# Nanobody mutations at the surface of a BrnT family toxin

The binder, a nanobody, covered a patch of a bacterial BrnT family toxin where several strands met a helix near the end of the chain. Aromatic and aliphatic side chains made up much of this surface, alongside acidic loops and a few arginines.

Target sequence: MRFEWDPAKATANERKHKVTFEAAQSVFYDEFAVQFFDDEHSEDEERFLLLGMSSDAKLLLVCHCERERGEVIRIISARKATTREAKFYRGS

Starting nanobody sequence: QVQLVESGGALVQPGGSLRLSCAASGFAFRNYLMRWYRQAPGKEREWVAGINGYTGRTSYEDSVKGRFTISRDDARNTVYLQMNSLKPEDTAVYYCAKMELSMDTDPPAYWGQGTQVTVSS

Folding the sequences together gives this model.
Amino acid sequence: MRFEWDPAKATANERKHKVTFEAAQSVFYDEFAVQFFDDEHSEDEERFLLLGMSSDAKLLLVCHCERERGEVIRIISARKATTREAKFYRGS
Amino acid sequence: QVQLVESGGALVQPGGSLRLSCAASGFAFRNYLMRWYRQAPGKEREWVAGINGYTGRTSYEDSVKGRFTISRDDARNTVYLQMNSLKPEDTAVYYCAKMELSMDTDPPAYWGQGTQVTVSS
């Protein structure tokens, strides 16, 4: 499994949300992360949201899609989860 | 458009078993996290179990681990909750839920109407 992203989008995302795509990538290794289908943005390609803990201990929501038949994950955007969203992380 | 219909609730003796079903329609069932919740009279609705449609991972509230099993049948768009070794404290209305998040909006959760499970002698 490999990761990719648009460097310009990563820079803009860090400026806007204070979250690096490197931190977002680390969420994919959280065994408790929860994946959701991004119904609102899946018109041209299927997009997903991953809710999980980063290596720097922040709960993030990461928007991503799959490329190369699931062998590549493309990170599209990432931000800190809200208090409401955090409720979905552990099922409560 | 989204519909969730629970069934299978019944009166059962302690130690008994039940299998609940949740028939889903109106969305791409395979991709979504589905959860069971329960609500006893006078209590808040509590999470019981979840199954992620994309990863296949399951999770359980501590008091039901080892007794309850969540599963799914994608061909029938149905989620199941197999409940074994039932106890009186499992008495509740059981709800199936479709959970959804969005980067830009705050979409609602969708719930079924619920099915009553009563455990008593």

Structures and outcomes alike were computed rather than measured, with each effect judged by comparing predicted interfaces. Residues were numbered sequentially along each chain, without an antibody numbering scheme. Every mutation was made in the binder, on the best design so far, called the current lead.

1. The mutation L101->I changed a CDR3 leucine that rested against the target's F36, on a strand, and F88, on the helix. It likely left complex formation about unaffected, and the starting design remained the current lead. The isoleucine kept both phenylalanine contacts and also reached the target's L49, L61 and E85, while binder Y32 lost its packing on target F37. The gain and the loss may have offset each other, so touching more residues at one position did not guarantee a better design.

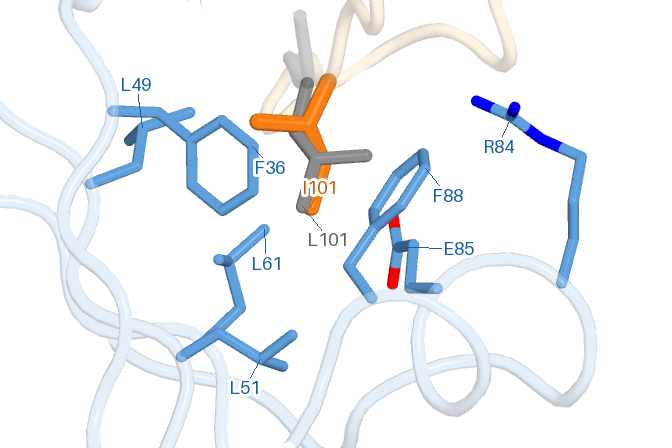
L101->I is shown with target F36, L49, L61, E85 and F88, with the old side chain in gray, the new one in orange and the target's residues in blue. In every panel, a dashed line is a polar contact in that particular model; some don't hold up in repeat predictions, and the text doesn't count them.

2. In CDR2, R57->Y replaced an arginine that hydrogen-bonded to the backbone of target E31. Judged against the current lead, the mutant's predicted hold on the target was looser, and the arginine stayed. The complex could not be modelled reliably, so the tyrosine's contacts were unknown. A flexible, positively charged hydrogen-bond donor probably suited this acidic loop better than a stiff, neutral ring.

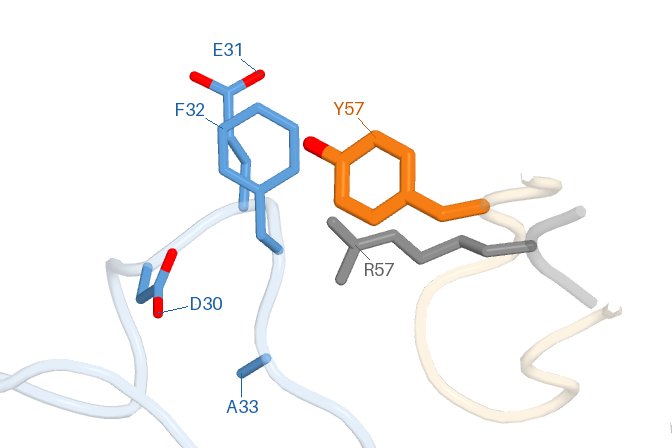
R57->Y is shown beside target D30, E31, F32 and A33.

3. L101->W put the largest aromatic side chain in place of the CDR3 leucine that touched target F36 and F88. The result was likely a poorer binder than the current lead, and it was set aside. No dependable binding geometry emerged. Since isoleucine had been tolerated here, the trouble plausibly lay in the bulk and rigidity of tryptophan, as even a hydrophobic site has limited room.

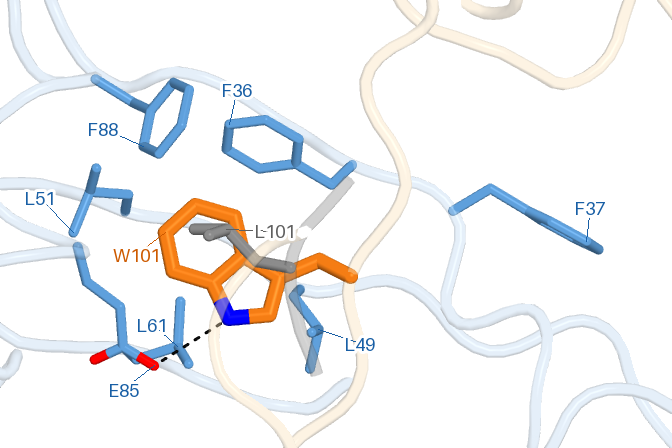
L101->W is shown among target F36, L49, L61, E85 and F88.

4. N52->E altered a CDR2 asparagine that hydrogen-bonded to the backbone of target Q35, a strand residue. With this mutation applied, predicted binding was greatly enhanced, and the mutant became the current lead. The glutamate also bonded to that backbone and now packed against Q35 as well. Elsewhere, binder N31 gained a hydrogen bond to target E46, binder L33 met target V34, and binder Y54 met target E66. The longer polar side chain may have let CDR1 and CDR2 settle more closely onto the target.

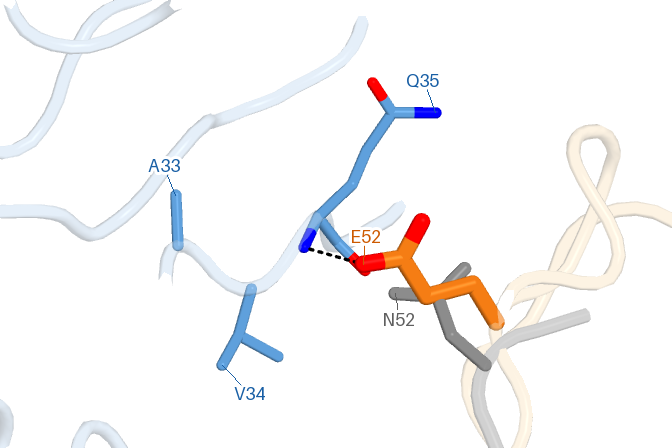
N52->E is shown with target A33, V34 and Q35.

5. E52->L exchanged that glutamate, with its backbone hydrogen bond and packing at target Q35, for a nonpolar residue. There was reason to expect much weaker binding, so the current lead kept E52. The mutant's placement on the target was uncertain. Both asparagine and glutamate can hydrogen-bond through their side chains whereas leucine cannot, which suggested that this stretch of target backbone needed a polar partner.

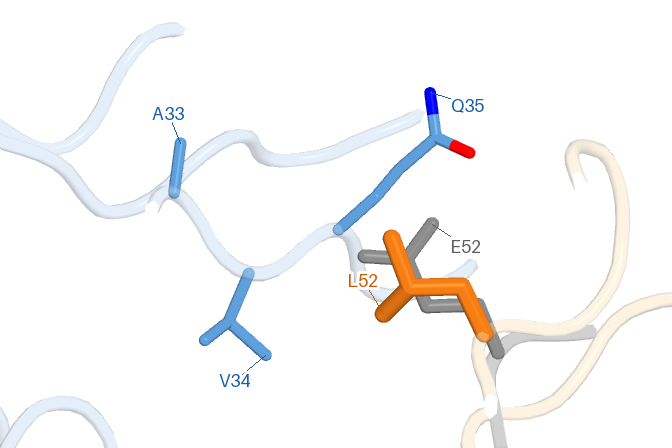
E52->L is shown next to target A33, V34 and Q35.

6. L101->M changed the CDR3 leucine, which in the current lead lay against target F36, E85 and F88. Next to that design, the mutant was predicted to bind better, and it became the current lead, carrying both E52 and M101. Methionine retained those contacts and extended to target L49 and L61, although binder N31 lost its hydrogen bond to target E46. Isoleucine had reached the same residues without benefit, albeit before N52->E was present, so the contacts alone did not explain the gain. An unbranched, flexible chain perhaps fitted this space more comfortably than a branched chain or a large ring.

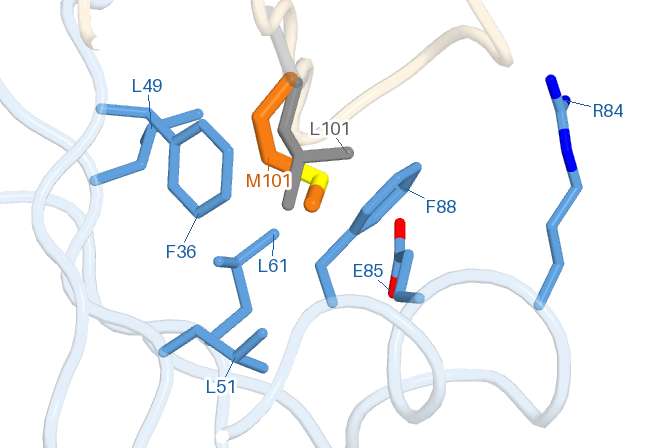
L101->M is shown among target F36, L49, L61, E85 and F88.

7. M101->N placed a short amide where methionine had touched target F36, L49, L61, E85 and F88. This likely disfavored complex formation by a wide margin, and M101 was retained. No trustworthy arrangement of the two proteins was obtained. Burying an amide costs it its hydrogen bonds to water, and these mostly nonpolar neighbors probably offered little in return. Together, the variants at this position pointed to a medium-sized hydrophobic side chain.

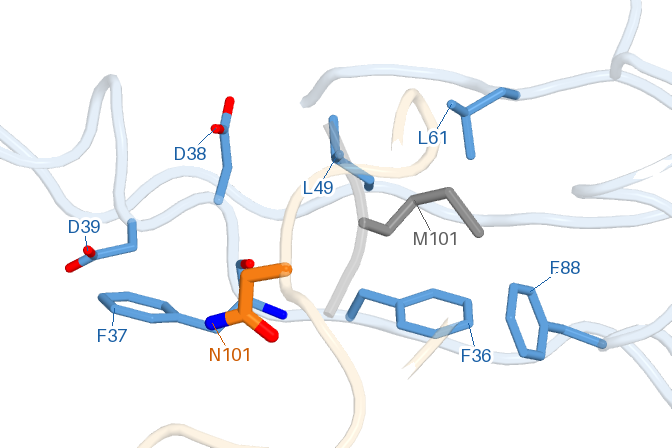
M101->N is shown with the mutant laid onto the earlier design's pose, near target F36, L49, L61 and F88.

8. In CDR1, L33->V shortened a leucine that leaned on target F36. The mutant's modelled grip was looser than that of the current lead, so the leucine stayed. Valine still touched F36, but binder M99 lost contact with that ring, and binder Y32 came away from target F37. New packing of binder R35 on target F88 and binder Y54 on target F37 apparently did not compensate. Removing one carbon may have shifted how the surrounding residues sat on the strand.

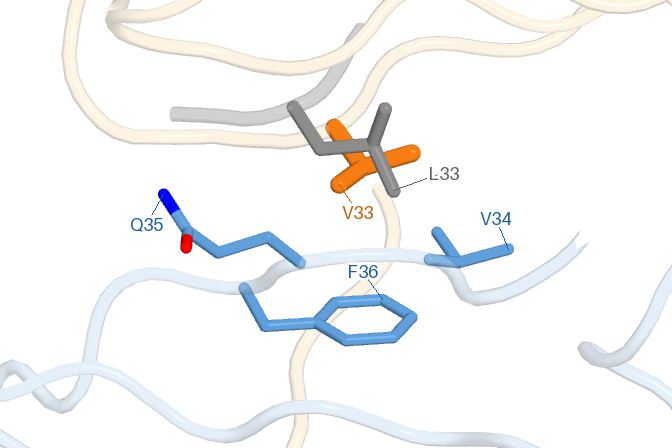
L33->V is shown with target V34, Q35 and F36.

9. S102->Y enlarged a CDR3 serine that hydrogen-bonded to target E40 and, through its backbone, to target R79. This likely made a far poorer binder than the current lead, and it was not carried forward. The prediction gave no reliable picture of the bound mutant. Serine seemed to occupy a tight polar site, where a tyrosine ring would crowd its neighbors and hold its hydroxyl too far out to make the same bond.

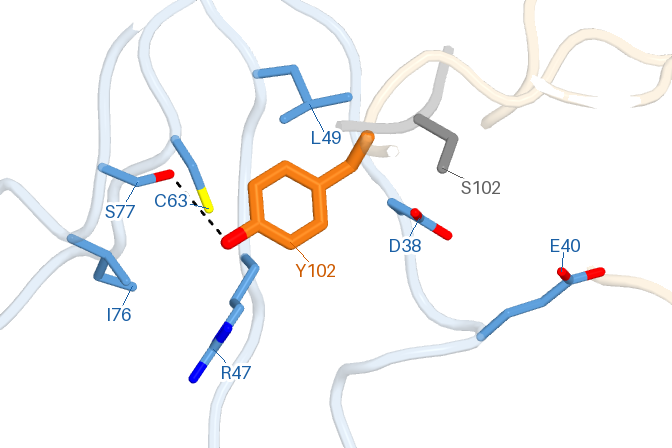
S102->Y is shown near target D38, E40, R47, L49, C63 and S77.

10. N31->D put a negative charge on a CDR1 residue that lay against target F37. With the mutation in place, binding was expected to be roughly maintained, and the current lead did not change. Aspartate kept the F37 contact but sat close to the like charge of target E46. Its near match to asparagine in shape presumably preserved the packing, and any repulsion appeared too mild to matter.

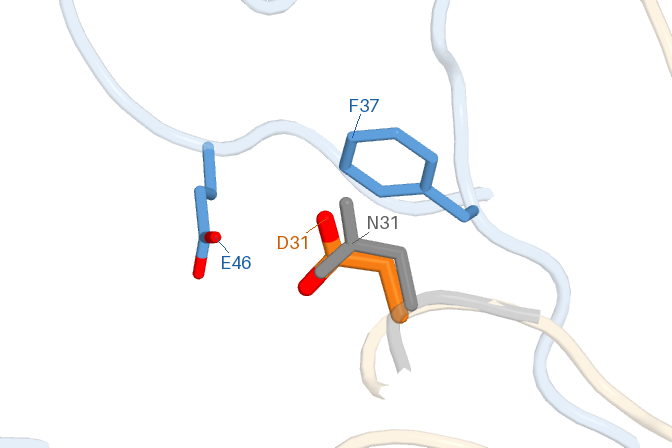
N31->D is shown with target F37 and E46.

11. T55->Y replaced a CDR2 threonine that only grazed target Q35. There was reason to expect weaker binding from this mutant, and the threonine was kept. The tyrosine packed against target E66 and hydrogen-bonded to it, so the contacts did not account for the decline. One possibility was that stripping water from the glutamate and immobilizing a large ring cost more than the new interactions returned.

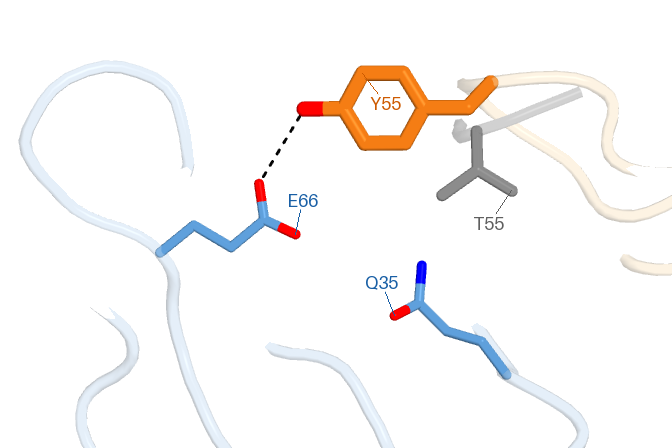
T55->Y is shown beside target Q35 and E66.

12. S102->R introduced a long, positive side chain at the CDR3 serine that bonded to target E40 and R79. Compared with the current lead, the mutant was predicted to bind worse, and S102 stayed. Arginine packed against E40 and formed a salt bridge with it, but the backbone hydrogen bond to R79 disappeared, and binder M103 lost contact with target L49. As with tyrosine, size was the likely problem: a complementary charge did not seem to repay the disturbance to the loop.

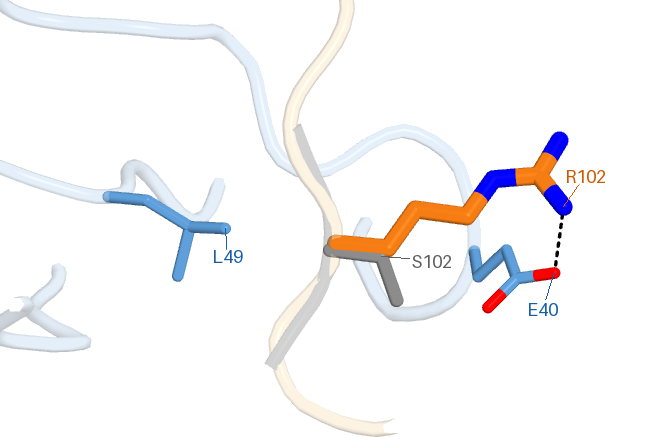
S102->R is shown with target E40 and L49.

13. N31->L swapped the CDR1 asparagine on target F37 for a hydrophobic residue of similar size. The mutation likely favored complex formation, and it joined E52 and M101 in the current lead. Leucine packed against both F37 and target E46. Asparagine and aspartate had fared about equally here, so the benefit probably came from offering more nonpolar surface to the phenyl ring and to the carbon stem of the glutamate.

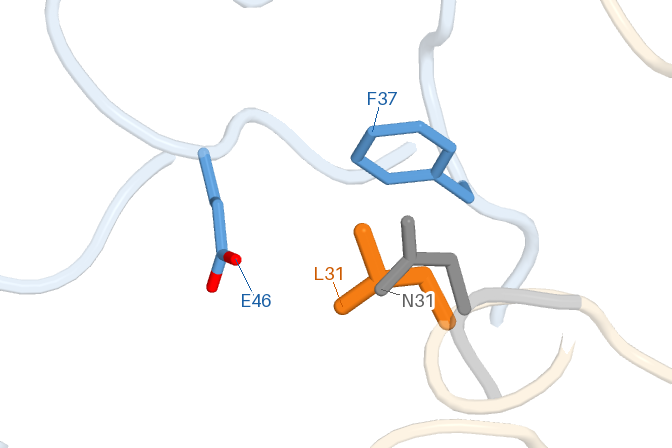
N31->L is shown beside target F37 and E46.

14. Y32->E changed the neighboring CDR1 tyrosine, which rested on target F37 and D39 and hydrogen-bonded to D39. Judged against the current lead, the mutant's computed hold was looser, and the tyrosine was retained. Glutamate still touched F37, but it brought a negative charge close to D39 and no longer bonded to it. Trading a hydrogen bond for repulsion plausibly explained the loss. The tolerated N31->D had also brought like charges together, but it had sacrificed neither a ring nor a hydrogen bond to the target.

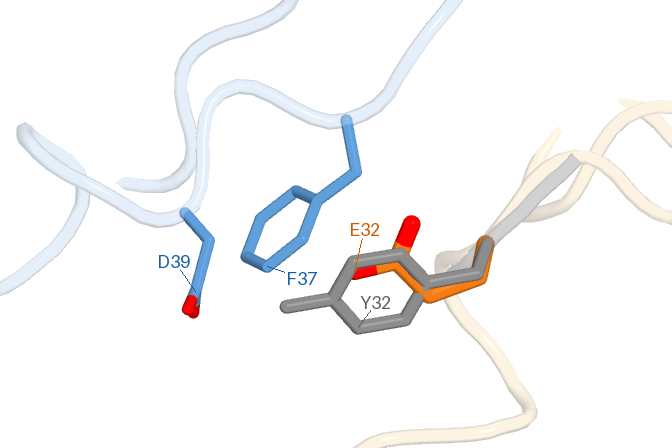
Y32->E is shown with target F37 and D39.

15. In CDR3, E100->Y replaced a glutamate that made only glancing contact with target F36. The mutant was likely a much poorer binder than the current lead, which kept E100. The tyrosine lay against target D39, a contact that did not explain so large a drop. The glutamate may have helped to shape CDR3, or the ring may have been hard to accommodate. In either case, slight contact with the target did not mean that a position was free to change.

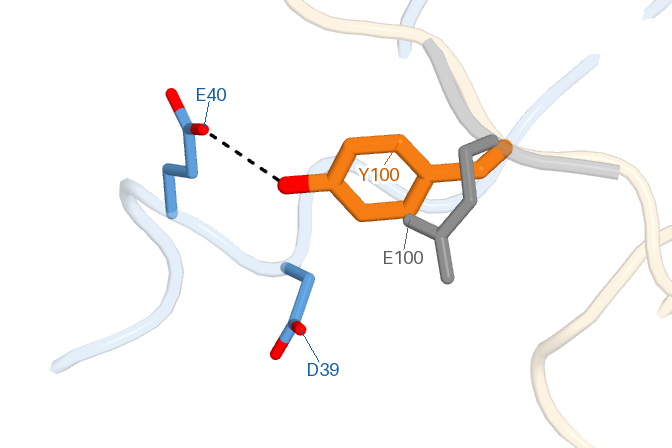
E100->Y is shown near target D39 and E40.

16. M103->G removed a CDR3 side chain that nestled among target L49, L61, C63, S77, A78 and R79, at a position whose backbone also hydrogen-bonded to R79. With this mutation applied, predicted binding was greatly reduced, and the methionine stayed. Glycine made none of those contacts and instead formed a backbone hydrogen bond to target R84. Binder M99 left target F36, and binder M101 left target L49 and F88, while binder P107 and P108 came against F88. This rearrangement suggested that M103 anchored the loop, and that losing its bulk while adding backbone flexibility let CDR3 slip.

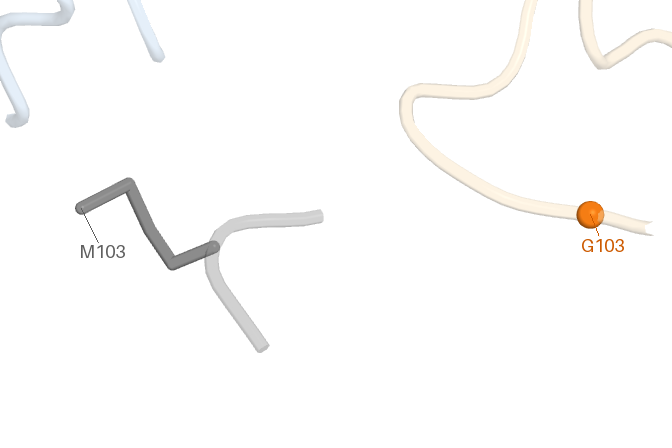
M103->G is shown with the old binder laid onto the new pose, where no target residue was close enough to be drawn.

The best design overall carried N31->L, N52->E and L101->M. It was predicted to bind far better than the starting nanobody, and its interface was modelled with confidence.

Final nanobody sequence: QVQLVESGGALVQPGGSLRLSCAASGFAFRLYLMRWYRQAPGKEREWVAGIEGYTGRTSYEDSVKGRFTISRDDARNTVYLQMNSLKPEDTAVYYCAKMEMSMDTDPPAYWGQGTQVTVSS

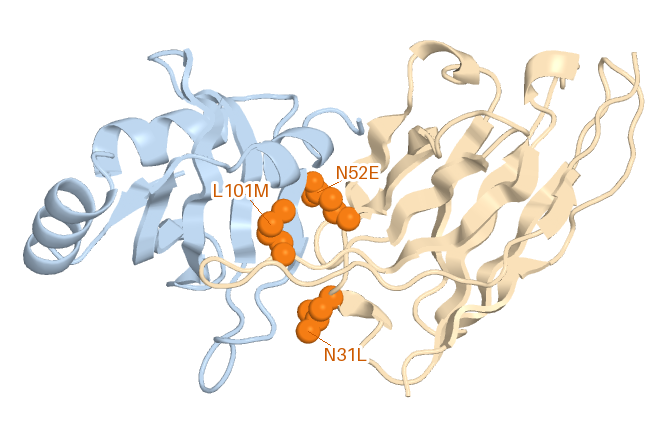
The whole final complex is shown with the target in pale blue, the binder in pale orange and the side chains changed by N31->L, N52->E and L101->M as orange spheres.

The predictions favored a binder that filled the target's hydrophobic patch from CDR3. Binder M101 lay among target F36, L49, L61 and F88, and binder M103 reached across target L49, L61, C63 and S77 to R79. Position 101 did best with a flexible, medium-sized nonpolar chain, while position 103 fared far worse without its side chain. Between them, a small serine, bonded to target E40 and R79, was preferred to either larger replacement.

Along the target strand from V34 to F37, the predictions favored leucines at binder positions 31 and 33, a tyrosine at 32 that could bond to target D39, and a glutamate at 52 to engage target Q35 and its backbone. Arginine was preferred at binder position 57, beside the backbone of target E31 and A33. The final model also placed binder M99 on target F36 and F88 and showed salt bridges from binder R30 to target E46 and from binder D106 to target R84, although no mutant tested these positions.

The changes to avoid in the binder, by these predictions, were a short polar or oversized residue at 101, a bulky one at 102, trimming at 33 or 103, a nonpolar residue at 52, an acid at 32, and tyrosine at 55, 57 or 100. A new hydrogen bond or salt bridge was not enough by itself, and the favored mutations were modest changes in size that kept a residue's existing contacts while extending its packing.